Tuning a nanobody against a Streptomyces UBP-type domain

The landmark of this site was a tryptophan in one of the target's loops, which both CDR2 and CDR3 of the starting nanobody reached. The target was a UBP-type domain-containing protein from Streptomyces, possibly just one domain of it. All structures and outcomes here were computed, and none was measured.

Target: MTSPHGIDPAVPPSGTGCVECDAGGGWWFHLRRCAQCGHIGCCDDSPGKHATAHARDSGHPVIRSFEPGEAWFYDYETSEGYASGPPLAPPESHPVDQPTPGPAGRVPADWADRLG

Starting nanobody: QVQLVESGGGLVQAGGSLRLSCAVSGRIRSRKPVGWFRQAPGKEREFVATIRWRRGFKLYADSVKGRFTISRDTAKNMVFLQMNSLKIEDTALYYCAVSTNLLSDNFALPSAYDYWGQGTQVTVSS

Here is the predicted structure of the unmutated complex.
Amino acid sequence: MTSPHGIDPAVPPSGTGCVECDAGGGWWFHLRRCAQCGHIGCCDDSPGKHATAHARDSGHPVIRSFEPGEAWFYDYETSEGYASGPPLAPPESHPVDQPTPGPAGRVPADWADRLG
Amino acid sequence: QVQLVESGGGLVQAGGSLRLSCAVSGRIRSRKPVGWFRQAPGKEREFVATIRWRRGFKLYADSVKGRFTISRDTAKNMVFLQMNSLKIEDTALYYCAVSTNLLSDNFALPSAYDYWGQGTQVTVSS
């Protein structure tokens, strides 16, 4: 399989929520997809920052937004993002009816004060 | 209130360089983007580049990747766009914009941005 730098288009996402948050009972603001292995992790505004931790721990340099209607990619090696990239194996986002922040039942009432 | 003033536009030959500046007055939230957009005559406003204020996350339109660099100086409340290897198709009115909305990650969409400057003209000649 021929892949661009840090991207394996055939690999599907791990699920619809942040892997580490689901395992640990945490919550996320926005979701990112590792473009290489399909890991779904929470964004840097989220308490856990698991997408960045995954990129650091795995060495996989590229993520795509996993938010509906977003197509941008970000490369941790260059610290630069791009508005589009190659299509990745579906689904391209979490479901449109999935709450943001999420998941339902784990998001504190004051979540907006906890971003960052 | 946030106000934005662009400067640094002008006439430049193809292959040349230009540096745009955006002076931002008012408070910018740390996770929100400040970005550059452009509009050529007869075209819709298009995304150029954005940067998050504190963390420096940068996003570029594919058409400018490798040629343009966005940066900021948080002490001076300034955002910059270094434009190298300019092409005739880069000719446009360039706008600086900031989002203060907590809920959007659509940094490449003009609708994500609340405050806009009046623009600075960049004209690239052959």

Numbering ran sequentially along each chain, without an antibody numbering scheme. That tryptophan was target W72. Binder CDR2 and the adjoining framework lay along target residues 80 to 84, while CDR3 reached H30, R32, E70 and W111. Each round mutated the binder and compared the result with the template, meaning the best design so far.

Round 1. With G to P at position 56, predicted binding was far stronger than in the starting template. The CDR2 glycine had made no steady contact, whereas the proline's backbone hydrogen-bonded to target Y74. Binder K58 gained a backbone bond with target S79 and packing on E80, and binder R55 no longer sat near the like-charged target K49. Proline restricts the backbone, so it probably held the loop in a shape suited to the target's strands. P56 was carried forward.

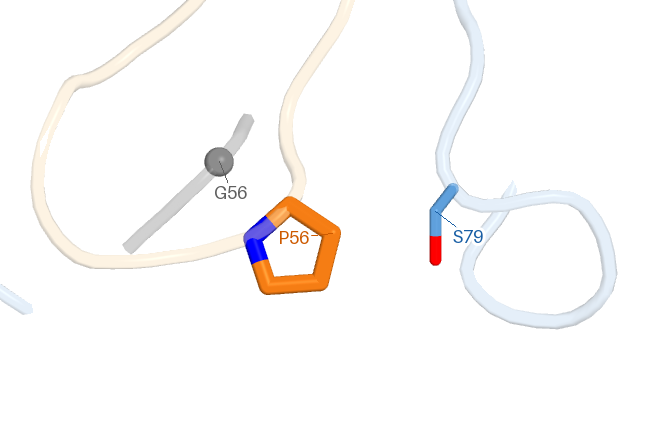
G to P at position 56 near target S79, with the old side chain gray, the new one orange and target residues blue. Here and below, any dashes link polar atoms that lie close in one sampled model; only those that persist from model to model count as bonds in the text.

Round 2. R to K at position 54 and F to W at position 57, both in CDR2, were expected to lower affinity sharply. Neither residue at 54 touched the target steadily, and W57 still packed on target W72 and Y74. However, the backbone bonds from binder P56 to target Y74 and from binder K58 to target S79 disappeared. The larger ring may have displaced the loop, though neither mutation was tested alone. The template stayed.

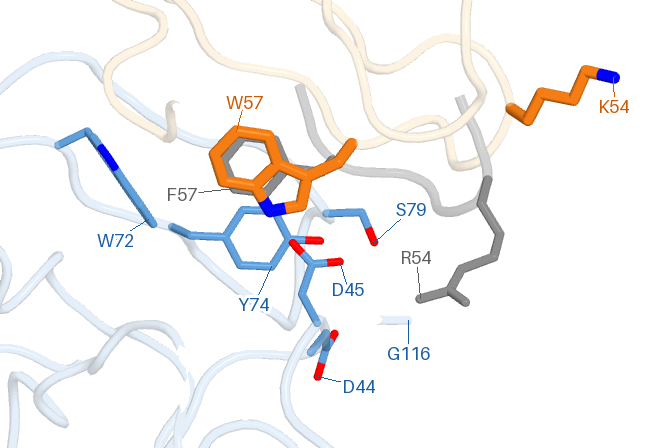
F to W at position 57 and R to K at position 54, with target D45, W72, Y74 and S79.

Round 3. If R to T at position 31 went ahead, the template was predicted to remain much the better binder. This CDR1 arginine had packed on target D45 and L115, while the shorter threonine reached only D45. Binder R52 also came near the like-charged target R32, and contacts with target S79 and E80 were lost, despite a new hydrogen bond from binder K65 to the target G81 backbone. R31 stayed.

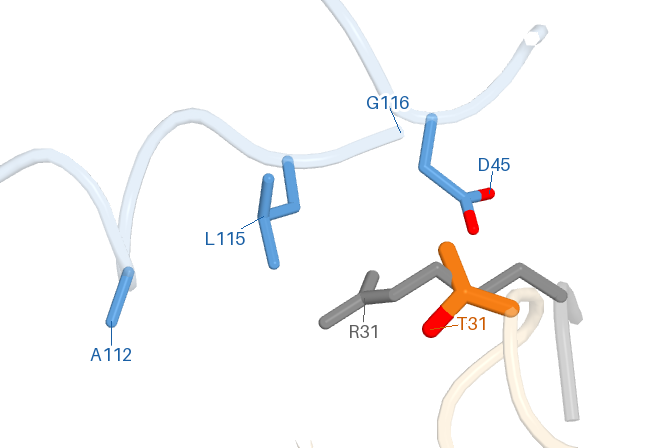
R to T at position 31, with target D45, A112, L115 and G116.

Round 4. Introduced into CDR3, F to Y at position 107 gave an improved predicted affinity. Both rings packed on target W72, and the added hydroxyl found no steady partner, so the contacts did not explain the gain. Y107 joined the template.

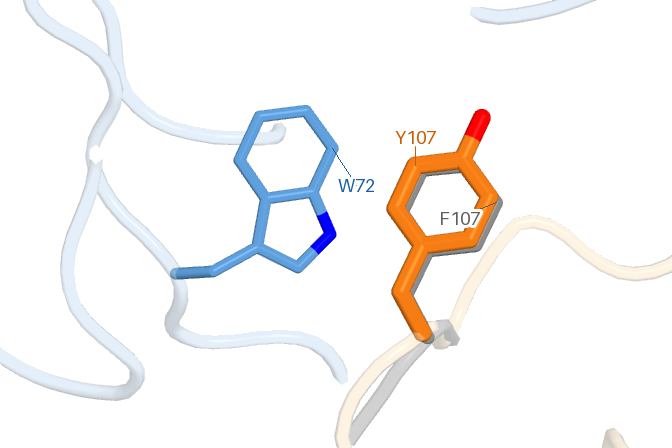
F to Y at position 107 beside target W72.

Round 5. For R to T at position 31, now on the template carrying Y107, binding was expected to be weaker. Threonine again kept target D45 and lost L115, this time with no changes elsewhere. That repeated loss suggested that the arginine's reach mattered, and it was retained.

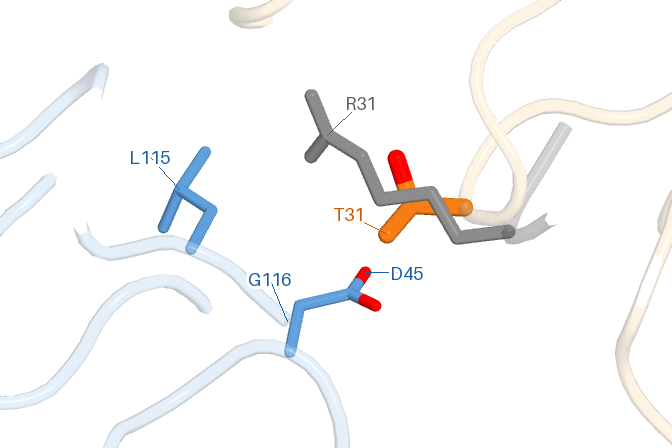
R to T at position 31, with target D45, L115 and G116.

Round 6. With K to A at position 58 and Y to W at position 107, modelled binding was far weaker than the template's. A58 kept the backbone bond to target G81, which needs no side chain, but W107 lost the packing on target W72. Binder Y60 also came off target Y82, and binder R55 was again near target K49. Either mutation could have been responsible, and both were dropped.

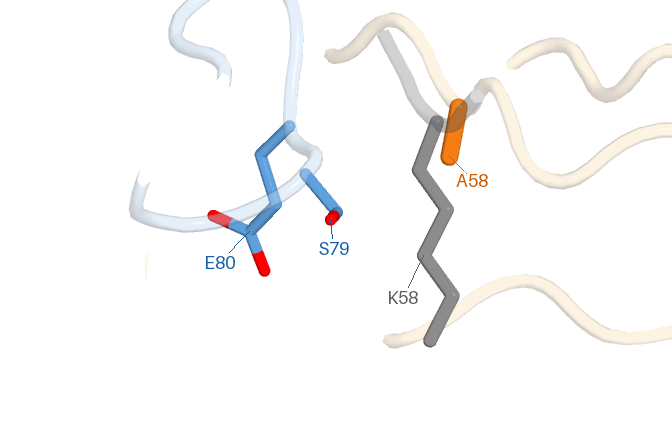
K to A at position 58, with target S79 and E80.

Round 7. L to Y at position 103 and D to S at position 105, both in CDR3, were expected to raise affinity. Y103 kept the leucine's packing on target F29 and W111 and its backbone bond to H30, and added L115. D105 had formed a salt bridge with target R32 but sat close to the negative E70. Serine hydrogen-bonded to both and kept the backbone bond to target W72, though not the aspartate's hydrogen bond to H30. A neutral hydroxyl plausibly suited this spot between opposite charges. This round could not separate the mutations, and both entered the template.

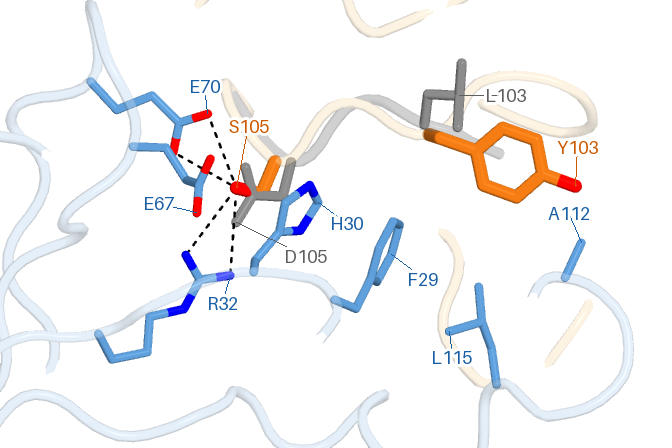
D to S at position 105 and L to Y at position 103, with target F29, H30, R32, E70 and L115.

Round 8. If S to T at position 104 and S to D at position 105 went ahead, the template was predicted to stay the better binder. Either residue at 104 only grazed the target. D105 restored the salt bridge with target R32 along with the unfavorable approach to E70, and binder N106 lost its hydrogen bond to the target G69 backbone. This fitted a cost from charge repulsion, although T104 might have contributed. Neither was kept.

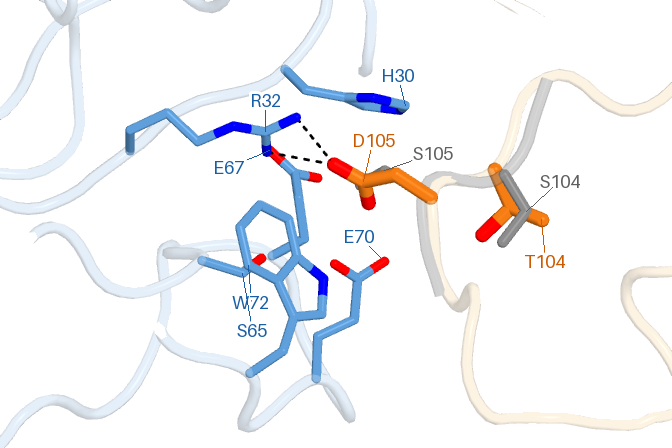
S to D at position 105 and S to T at position 104, with target H30, R32, E70 and W72.

Round 9. Introduced into CDR2, L to T at position 59 severely compromised predicted affinity. The leucine had nestled against target W72, G81 and Y82, and the variant could not be placed reliably on the target. A shorter, more polar side chain probably filled that hydrophobic spot poorly. L59 stayed.

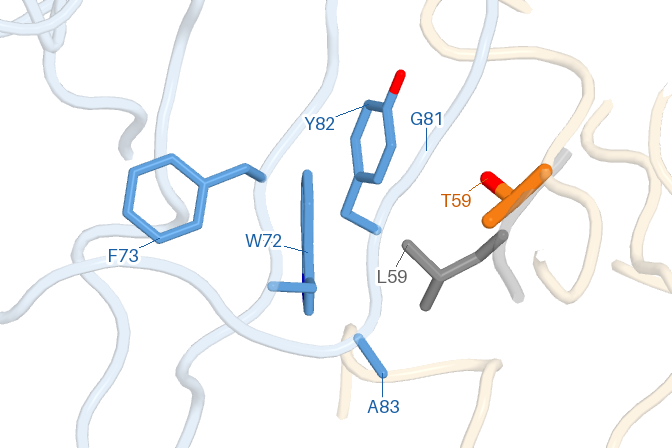
L to T at position 59, with target W72, G81 and Y82.

Round 10. For L to F at position 59 with S to A at position 105, binding was expected to be far weaker than the template's. No trustworthy binding mode emerged, so there were no new contacts to compare. The ring may have fitted badly between target W72 and Y82, and alanine lacked the hydroxyl that had bonded to target R32 and E70. Both were discarded, with their separate effects unknown.

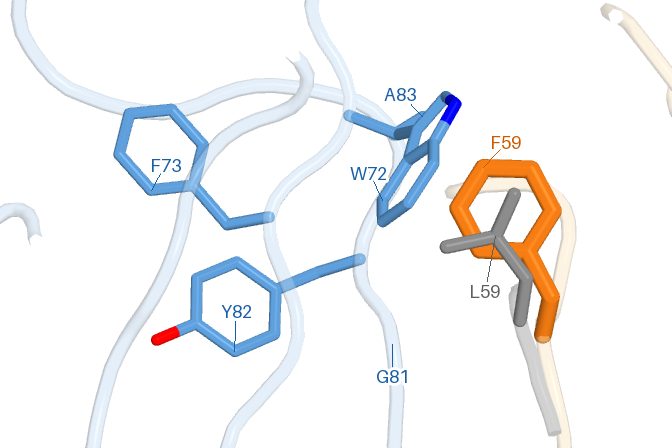
L to F at position 59, with target W72, G81 and Y82.

Round 11. With P to D at position 56 and Y to H at position 107, predicted binding was weaker than the template's. D56 kept the backbone bond to target Y74, so that bond did not require proline. H107 lost the packing on target W72, and binder S105 lost its hydrogen bond to target R32. A looser CDR2 or the smaller, more polar ring could each account for the drop. The template was unchanged.

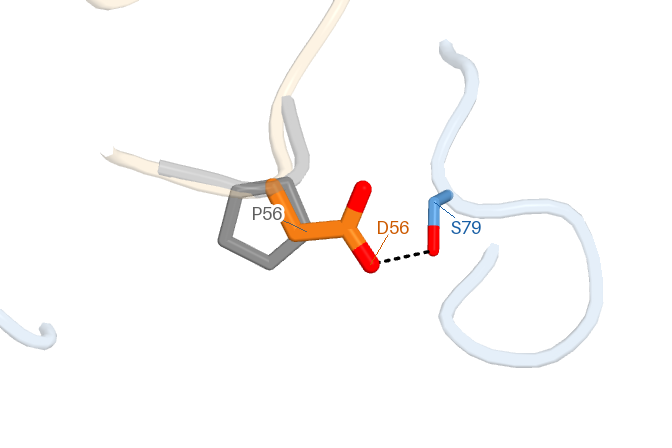
P to D at position 56 near target S79.

Round 12. R to L at position 55 and F to M at position 57 were expected to lower affinity greatly. Leucine could not replace the arginine's hydrogen bond to the target G116 backbone. M57 still packed on target W72 and Y74, but binder P56 lost its bond to Y74, binder L59 came off target Y82, and binder Y103 came off target L115. The pair seemed to loosen the interface beyond CDR2, and neither was kept.

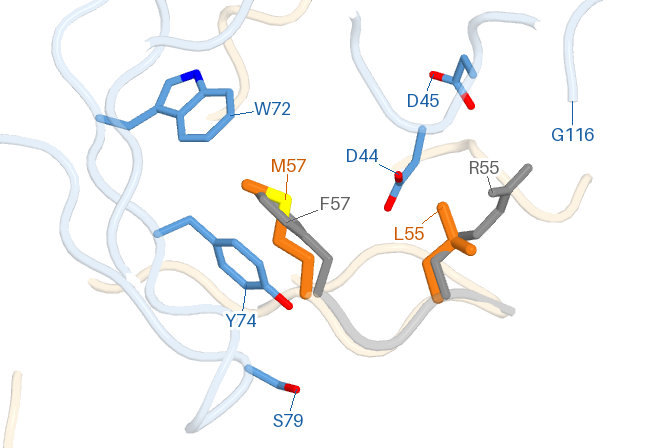
F to M at position 57 and R to L at position 55, with target W72, Y74 and G116.

Round 13. If R to S at position 31 and S to T at position 104 went ahead, the template was predicted to remain ahead. S31 only brushed target D45 and lost L115, while T104, like the serine before it, scarcely met target H30 and E70. Binder S105 gained a backbone bond to E70. The earlier threonine results made the shortened residue 31 the likelier cause, and the template stood.

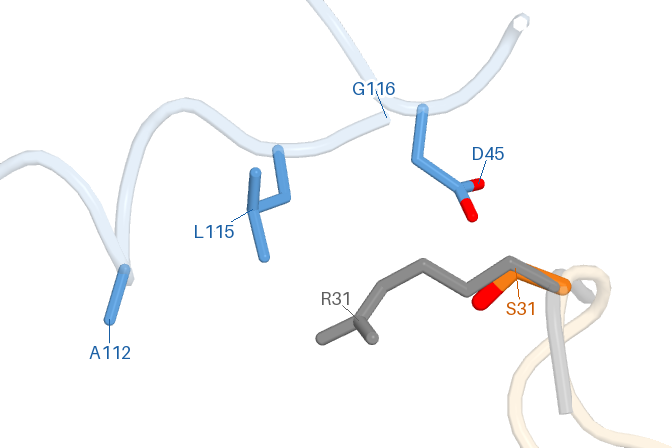
R to S at position 31, with target D45, A112, L115 and G116.

Round 14. Introduced into CDR2, R to P at position 52 badly compromised predicted affinity. The salt bridge with target D45 vanished, and proline made no steady contact. Binder P56 also lost its bond to target Y74, and binder Y103 came off target F29 and L115. Both the missing charge and a distorted backbone may have contributed. R52 stayed.

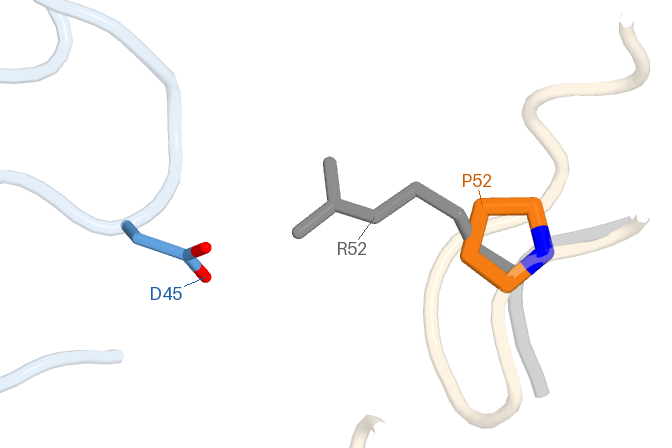
R to P at position 52 beside target D45.

Round 15. For S to R at position 105 with A to V at position 108, binding was expected to be weaker than the template's. R105 kept packing on target H30 but lost the hydrogen bonds to R32, E70 and W72. Binder Y103 lost its contacts with target F29, H30 and L115, suggesting that CDR3 had shifted. Closer packing of V108 on target A83 and a new contact from binder L102 to target W111 apparently did not compensate. Both mutations were dropped.

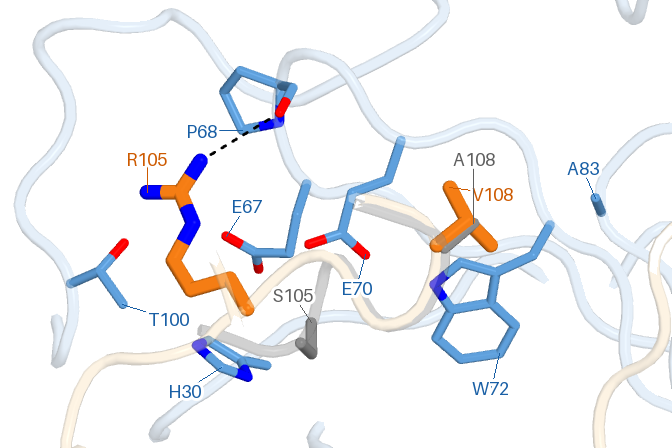
S to R at position 105 and A to V at position 108, with target H30, E70, W72 and A83.

Round 16. With Y to L at position 103, predicted binding was about as strong as the template's. Leucine kept the backbone bond to target H30 and the packing on W111 but lost F29 and L115, while binder S105 gained a backbone bond to target E70. Since undoing the tyrosine made so little difference, the gain in round 7 probably came mainly from S105. The template kept Y103.

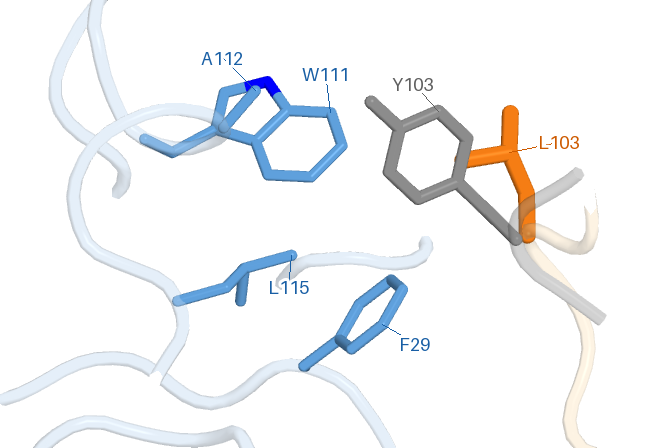
Y to L at position 103, with target F29, W111, A112 and L115.

Round 17. L to H at position 59 was expected to lower affinity sharply. As with the other replacements here, the variant had no dependable placement on the target. A flat, polar ring presumably could not reproduce the leucine's fit against target W72, G81 and Y82. L59 stayed.

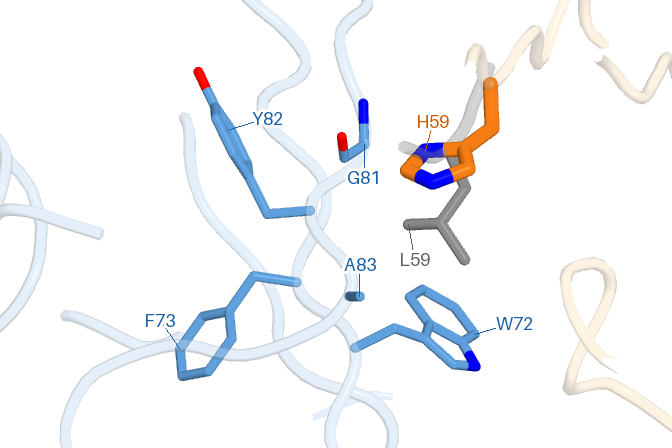
L to H at position 59, with target W72, G81 and Y82.

Round 18. If S to L at position 105 went ahead, the template was predicted to be by far the better binder. Leucine packed on target H30 and E70 but gave up the hydrogen bonds to R32, E70 and W72. Binder K58 also lost target S79 and E80, and binder Y103 lost target F29. A bulky hydrophobic group seemed ill suited to this charged spot, and S105 stayed.

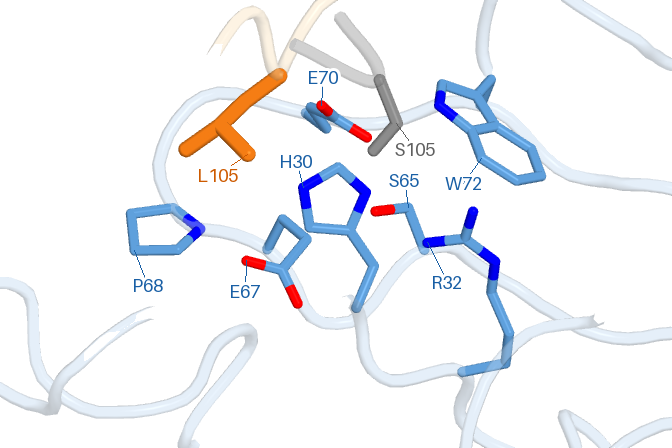
S to L at position 105, with target H30, R32, E70 and W72.

The best design was the template from round 7, carrying P56, Y103, S105 and Y107. It was predicted to bind far better than the start, with a confidently modelled interface.

Final nanobody: QVQLVESGGGLVQAGGSLRLSCAVSGRIRSRKPVGWFRQAPGKEREFVATIRWRRPFKLYADSVKGRFTISRDTAKNMVFLQMNSLKIEDTALYYCAVSTNLYSSNYALPSAYDYWGQGTQVTVSS

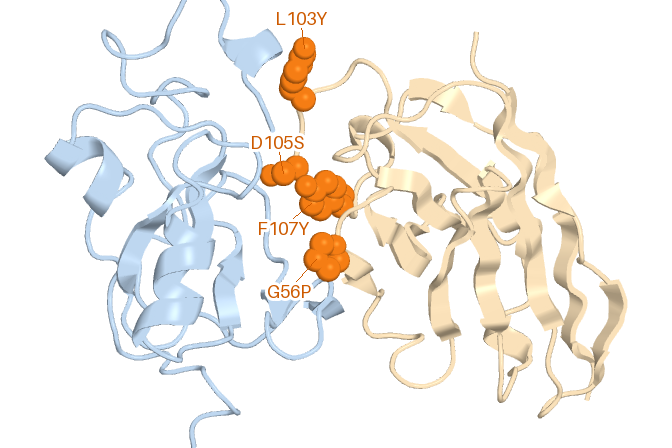
The final complex, with the target pale blue, the binder pale orange and side chains that differ from the start as orange spheres.

For this target, the predictions favored a binder that paired the backbone of K58 and Y60 with target S79, G81 and A83, helped by proline at 56. They favored leucine at binder position 59 against target W72 and Y82, with F57 and Y107 also on W72. Near target D45 they favored arginine at binder positions 52 and 31, the first for its salt bridge and the second apparently for its reach to L115. Binder position 105 did best with a small, neutral hydroxyl between target R32 and E70, while 103 accepted leucine or tyrosine against target W111.

The predictions argued against shortening residue 31, putting proline at 52, replacing L59, or placing bulk or charge at 105. Changes at 57 and moves away from a six-membered ring at 107 also fared poorly, though these were only tried alongside other mutations.